Client: The target is ATP synthase subunit delta from Pseudomonadota: MKNFSETQRYAKAVYRLAHETKSLDVLERDFLKLREILSQSADLKKFIKNPTYKYSVINNVIDSLAKHFSFSDLFSRFLKVLNKNRRFFFLEKIVNNFFDLLLNERGEILATLKLSHSITDSEKADIAKKLDDILKKKINISFSVDPSLLVGSILQIGSTMIDTSAKTRLNNLLNK

The starting minibinder is: QFSIEELYEIIKAFLDFAFKKGKFSKEEVVKAFKNFRKEMKKRGLSEITLIILRPIFKAEMEDYIKEALQ

Predicted structure:
């Protein structure tokens, strides 16, 4: 829905700032640390998702995490901006959006190809190679079978729907 | 054993009692919280939860102290 476009905007903003200040490597390390902390702590996830905590409580927690895990000043300020703008609740989504953006900027593309029928490993390799050639980027493709498809395929690239030009190129590839 | 939500309610209840009825000094309250943290660590509370717990306690304690000065 439309709500994830706002979380994408926050992720894009901090990415661009870090890129302009040549601190993207530091920002990536901070996001990796936070993602790991979130994966290990249900209590932190619950804390983030609870809207009843006071502004000052959330800021104190941000400072404590920043001190313990050595977050950069940029990352600490970013977290506080989220709190000030009442977006701290969405932190986990913002973290996910940042890594999606990072993968896209590195030229790695996640793609899902849904097929009406299963295909051989040889056919999978051939399709992956052809997509690499067409898209001129490294593609991490996963294949799945969706029996509800009567004919054809659905290609999803990244988090968005397949555009017409990408779909046309795929259809030309598969038909030839 | 305690979730972060349960710990938050325990902290608020303790501070309310300590400052409004128990007439504890700030120093006595801080010492009690230190002992509480040690006990929670012994009972297996995660390090990340302990890191979160301290700034929650500090912010709430400061609010109760500010209210008491009114």
């Amino acid at each position: 829905m439309k709500n994830f476009s706002e979380t994408q905007r926050y992720a894009k903003a901090v990415y661009r700032l870090a890129h302009e200040t040549k601190s993207l490597d530091v920002l990536e390390r901070d996001f990796l640390k936070l993602r790991e902390i979130l994966s290990q702590s249900a209590d932190l996830k619950k804390f983030i998702k609870n809207p009843t905590y006071k502004y000052s409580v959330i800021n104190n927690v941000i400072d404590s995490l920043a001190k313990h895990f050595s977050f950069s000043d940029l990352f600490s300020r970013f977290l506080k901006v989220l709190n000030k703008n009442r977006r701290f609740f969405f932190l986990e989504k913002i973290v996910n959006n940042f890594f999606d953006l990072l993968l896209n900027e590195r030229g790695e593309i996640l793609a899902t190809l849904k097929l009406s029928h299963s295909i051989t490993d040889s056919e999978k390799a051939d399709i992956a190679k052809k997509l690499d050639d067409i898209l001129k980027k490294k593609i991490n493709i996963s294949f799945s079978v969706d029996p509800s498809l009567l004919v054809g395929s659905i290609l999803q690239i990244g988090s968005t729907m397949i555009d017409t030009s990408a779909k046309t190129r795929l259809n030309n590839l598969l038909n030839k | 054993q305690f979730s972060i939500e349960e710990l938050y309610e325990i902290i608020k209840a303790f501070l309310d009692f300590a400052f409004k009825k128990g007439k504890f000094s700030k120093e006595e309250v801080v010492k009690a919280f230190k002992n509480f943290r040690k006990e929670m660590k012994k009972r297996g509370l995660s390090e990340i939860t302990l890191i979160i717990l301290r700034p929650i306690f500090k912010a709430e304690m400061e609010d109760y102290i500010k209210e008491a000065l009114q």

Consultant: Every structure here, and every gain, loss or lack of change, is a computed estimate rather than a measurement.

Client: What does Ile51Val do to the binder?

Consultant: Ile51, in its third helix, packs against the target's Ser64, His68 and Phe69, with a backbone hydrogen bond to Ser64. The variant is less likely to bind, by the model. No reliable pose emerges, but valine, one carbon shorter, may not fill this space.

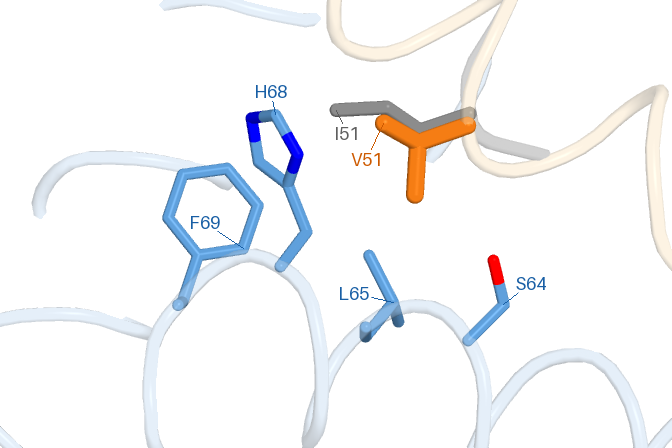
Ile51Val beside the target's Ser64, Leu65, His68 and Phe69, with the old side chain gray, the new one orange and target residues blue. Dashes in these pictures mark polar contacts in a single prediction; the discussion ignores those that don't recur across predictions.

Client: And Pro55Leu, a turn along that helix?

Consultant: Pro55 rests on the target's Asn60, Val61 and Ser64. Leucine is predicted to diminish binding sharply. The complex becomes uncertain, perhaps because a larger side chain crowds the place where the helices meet.

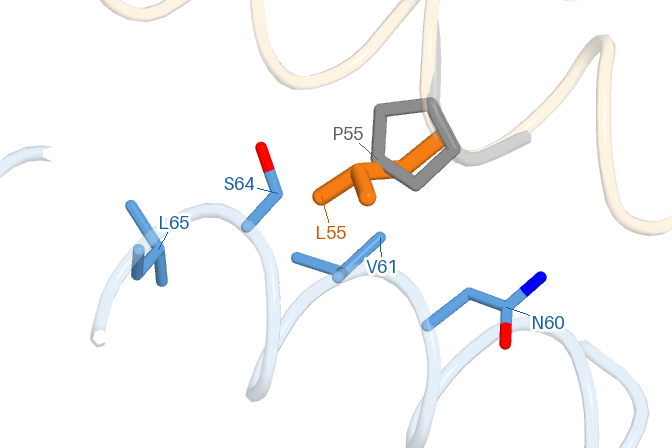
Pro55Leu laid onto the earlier design's pose, near the target's Asn60, Val61, Ser64 and Leu65.

Client: How about Ile4Met, in the first helix?

Consultant: Ile4 touches the target's Asp43 and forms a backbone hydrogen bond with it. This substitution is expected to reduce affinity. Its placement is unresolved, though flexible methionine might pack less steadily than branched isoleucine.

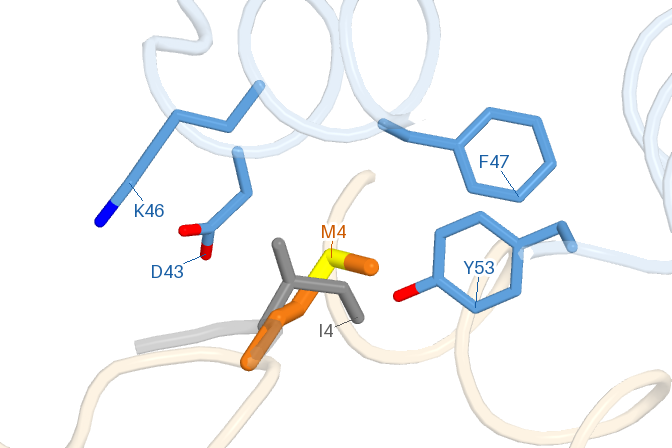
Ile4Met with the target's Asp43, Lys46, Phe47 and Tyr53.

Client: What happens with Ile52Glu?

Consultant: Ile52 sits against the target's Leu44 and Val61. By the model, this variant is far less likely to bind. It has no dependable pose, and the probable reason is the cost of burying a charge among hydrophobic side chains.

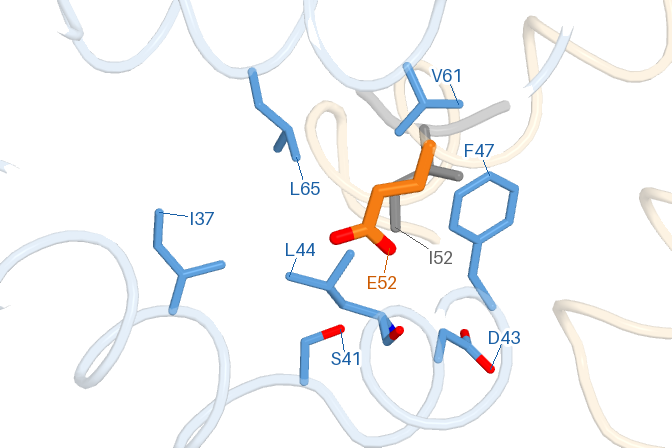
Ile52Glu laid onto the earlier design's pose, with target residues including Leu44, Phe47, Val61 and Leu65.

Client: What about Ile48Leu?

Consultant: Ile48, in the third helix, contacts the target's Ile37 and Ser41. The swap is predicted to diminish binding, and leaves the docking unclear. Leucine is the same size, so its different branching may fit less well without offering anything new.

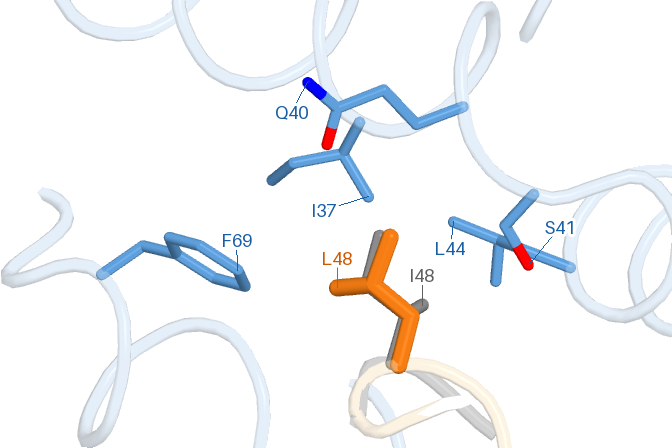
Ile48Leu among the target's Ile37, Gln40, Ser41, Leu44 and Phe69.

Client: How does Glu60Gly fare?

Consultant: The binder's Glu60 forms a salt bridge with Lys54, in a target loop. A large reduction in affinity is expected, with no trustworthy pose. Glycine cannot pair with the lysine and may also loosen the helix.

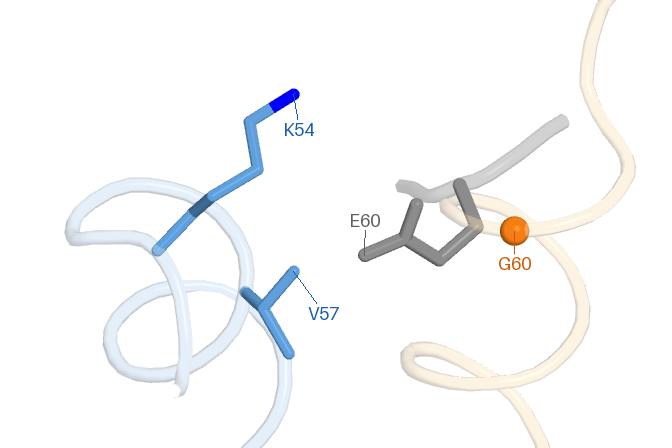
Glu60Gly near the target's Lys54 and Val57.

Client: And Thr49Ser?

Consultant: Thr49 both packs against the target's Asp43 and hydrogen-bonds to it. With serine, the binder is less likely to bind, by the model. The new contacts are uncertain. Since serine keeps a hydroxyl, threonine's methyl group presumably helps with packing or orientation.

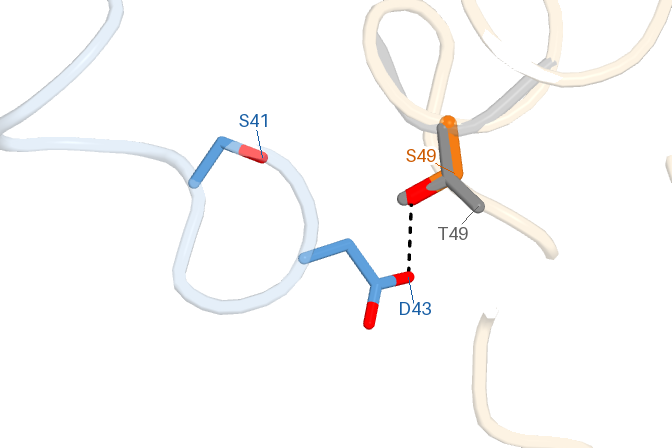
Thr49Ser beside the target's Ser41 and Asp43.

Client: What does Ile51Ser do?

Consultant: It replaces the isoleucine lying against the target's Ser64, His68 and Phe69, and is predicted to diminish binding greatly. No arrangement is convincing. Serine is smaller and more polar than valine and fares worse, suggesting that this site needs hydrophobic bulk.

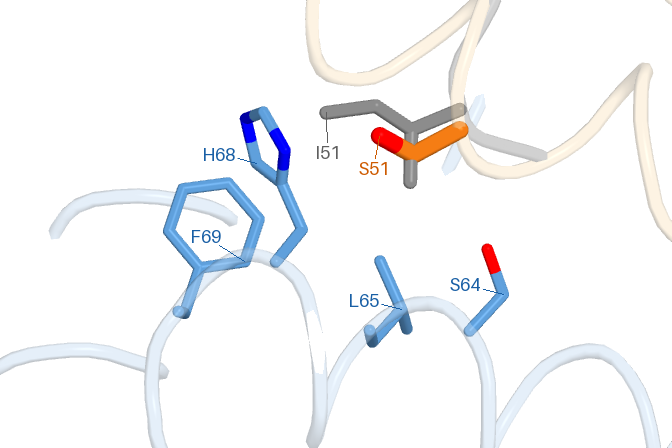
Ile51Ser with the target's Ser64, Leu65, His68 and Phe69.

Client: How about Glu5Ala?

Consultant: Glu5, in the first helix, only grazes the target's Lys46, Asn50 and Tyr53. Alanine is expected to reduce affinity substantially, and the pose is in doubt. Such light contacts don't explain the result, although longer-range attraction to Lys46 might contribute.

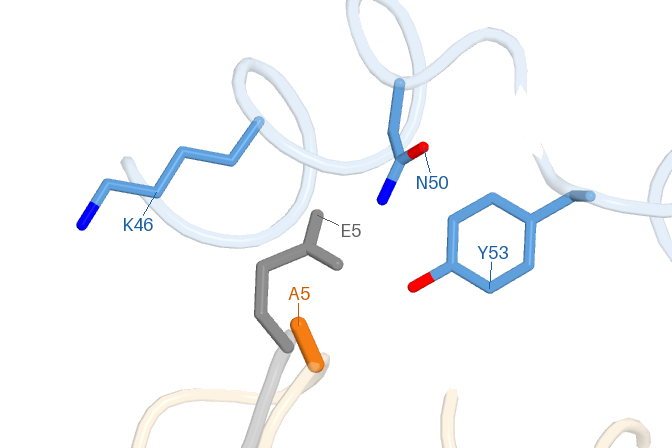
Glu5Ala near the target's Lys46, Asn50 and Tyr53.

Client: And Glu60Gln?

Consultant: This again alters the salt-bridge partner of the target's Lys54. The model makes the variant much less likely to bind and cannot place it reliably. Glutamine keeps glutamate's length and suits a helix, so the negative charge, which glycine also lacks, appears to be what matters.

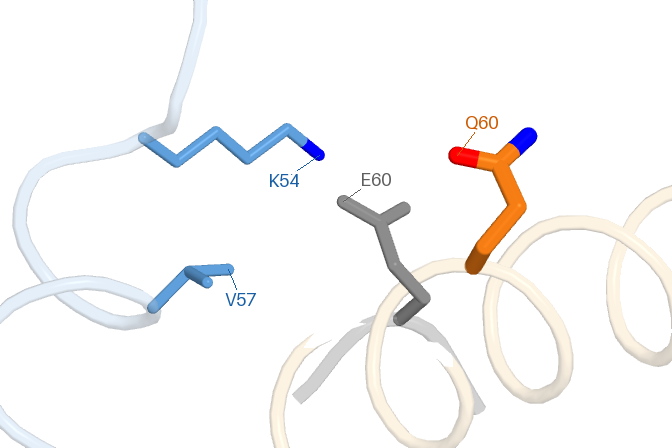
Glu60Gln beside the target's Lys54 and Val57.

Client: What happens with Ile48Tyr?

Consultant: The baseline, still the starting design, has Ile48 against the target's Ile37 and Ser41. Tyrosine is predicted to boost binding, and becomes part of the new baseline. It keeps both contacts, adds packing against Gln40 and Phe69, and hydrogen-bonds to Gln40. Its ring and hydroxyl probably supply reach and polarity that leucine cannot. Elsewhere, the binder's Glu60 gains packing against the target's Lys54 and Val57, while Ile51 loses its packing against Ser64.

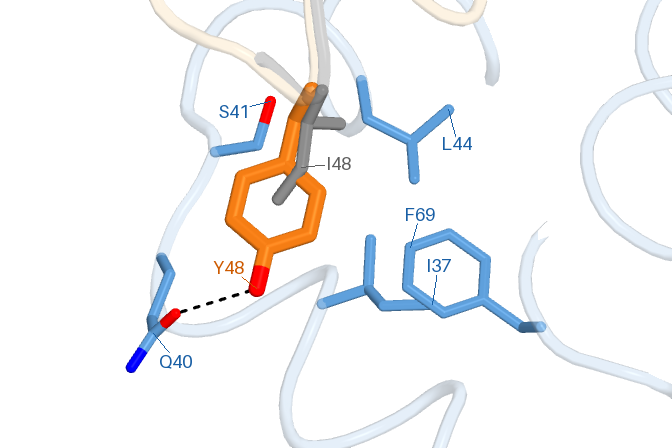
Ile48Tyr among the target's Ile37, Gln40, Ser41, Leu44 and Phe69.

Client: What about Ile56Met on that baseline?

Consultant: The binder's Ile56 lies against the target's Phe47 and Val57. Methionine is expected to enhance affinity, and is carried forward. It retains both neighbors and also reaches Tyr53, plausibly because its long, sulfur-containing chain adapts well to aromatic rings. The binder's Tyr8 also gains contact with the target's Val57, while Ile52 loses contact with Leu65.

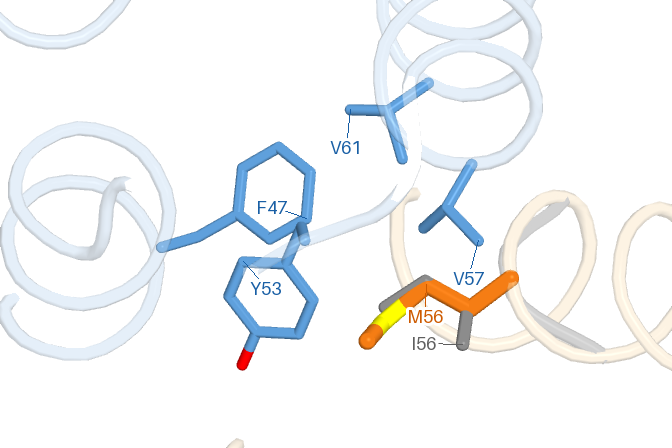
Ile56Met with the target's Phe47, Tyr53, Val57 and Val61.

Client: And adding Pro55Gly?

Consultant: In this baseline, Pro55 packs against the target's Asn60, Val61 and Ser64, with a backbone hydrogen bond to Asn60. The variant is more likely to bind, by the model, so glycine stays.

Gly55 hardly meets those residues, but the binder's Glu47 now packs against the target's His68, and Ile51 against Ser64 and Leu65. Lost are Ile4's hydrogen bond to the target's Asp43, Met56's contact with Val57 and Ala59's with Ser56. Removing bulk may let the helices settle together, which would also explain the result with leucine.

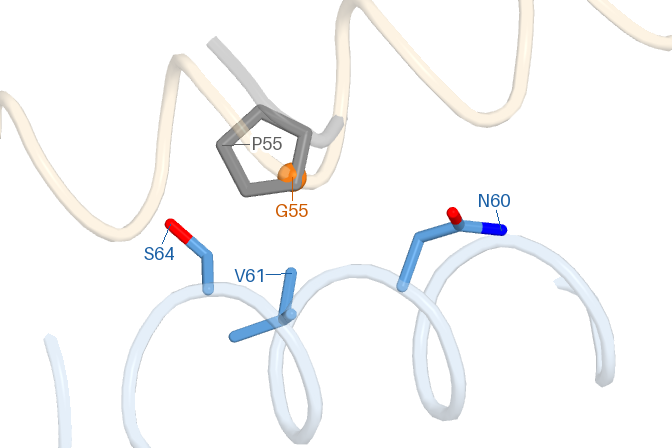
Pro55Gly facing the target's Asn60, Val61 and Ser64.

Client: How does Glu62Gln fare?

Consultant: The binder's Glu62 just brushes the target's Asn60. Binding is predicted to be essentially unchanged, so the baseline keeps glutamate. Gln62 hydrogen-bonds to Asn60, and Ile52 gains contact with the target's Phe47. A hydrogen bond at the rim may merely replace one with water.

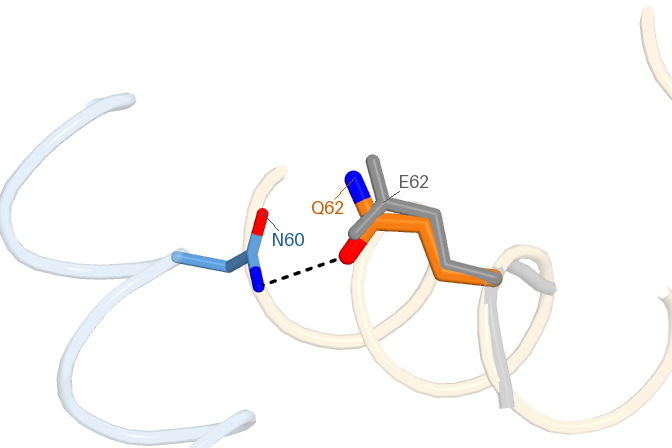
Glu62Gln beside the target's Asn60.

Client: What does Ala59Gly do?

Consultant: Ala59 packs against the target's Val57 and Asn60. Glycine is expected to reduce affinity markedly, and is not kept. Gly59 only skims Asn60, although the binder's Ile52 picks up the target's Phe47 and Met56 regains Val57. Alanine's methyl group probably both fills a small gap and steadies the helix.

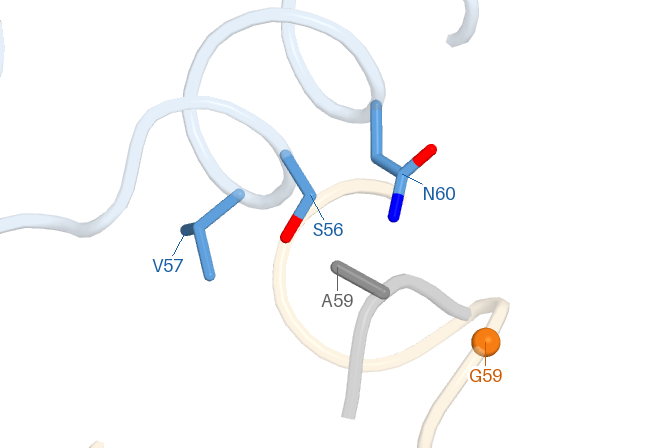
Ala59Gly near the target's Ser56, Val57 and Asn60.

Client: Which design comes out best overall?

Consultant: The one combining Ile48Tyr, Ile56Met and Pro55Gly. By the model, it is far more likely to bind than the starting design, and its interface is predicted with confidence.

Its sequence is: QFSIEELYEIIKAFLDFAFKKGKFSKEEVVKAFKNFRKEMKKRGLSEYTLIILRGMFKAEMEDYIKEALQ

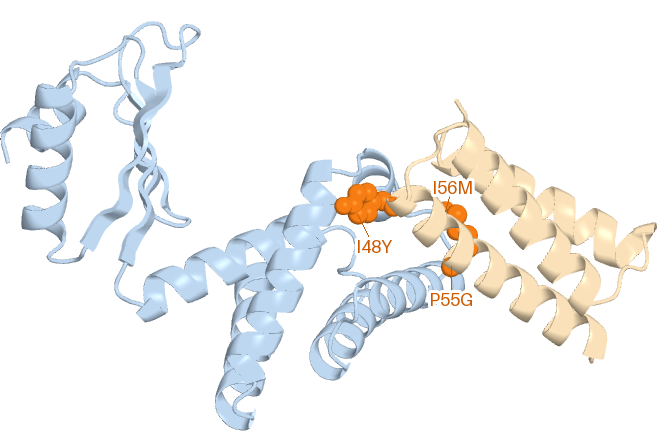
The whole final complex, with the target pale blue, the binder pale orange and side chains that differ from the start as orange spheres.

Client: So what does this target want from a binder?

Consultant: The predictions favor a helix with hydrophobic side chains along its contact face: Ile51 against the target's Leu65, His68 and Phe69, Ile52 against Leu44 and Val61, and Met56 against Phe47 and Tyr53. Position 48 suits tyrosine, which spans the target's Ile37 and Phe69 and hydrogen-bonds to Gln40. Where the helices seem to pass closely, glycine is favored at 55, but 59 needs alanine's methyl group.

Around that core, Thr49 and Ile4 meet the target's Asp43, and Glu60 pairs with Lys54. The binder's Asp63 also pairs with that lysine, Tyr8 rests on Tyr53 and Val57, and Glu47 on His68, though those three positions are untested.

The predictions argue against shrinking Ile51, putting a charge at 52, adding bulk at 55, or removing the acids at 60 and 5. Even the conservative swaps at 4, 48 and 49 are disfavored, so side-chain shape appears to matter alongside chemistry.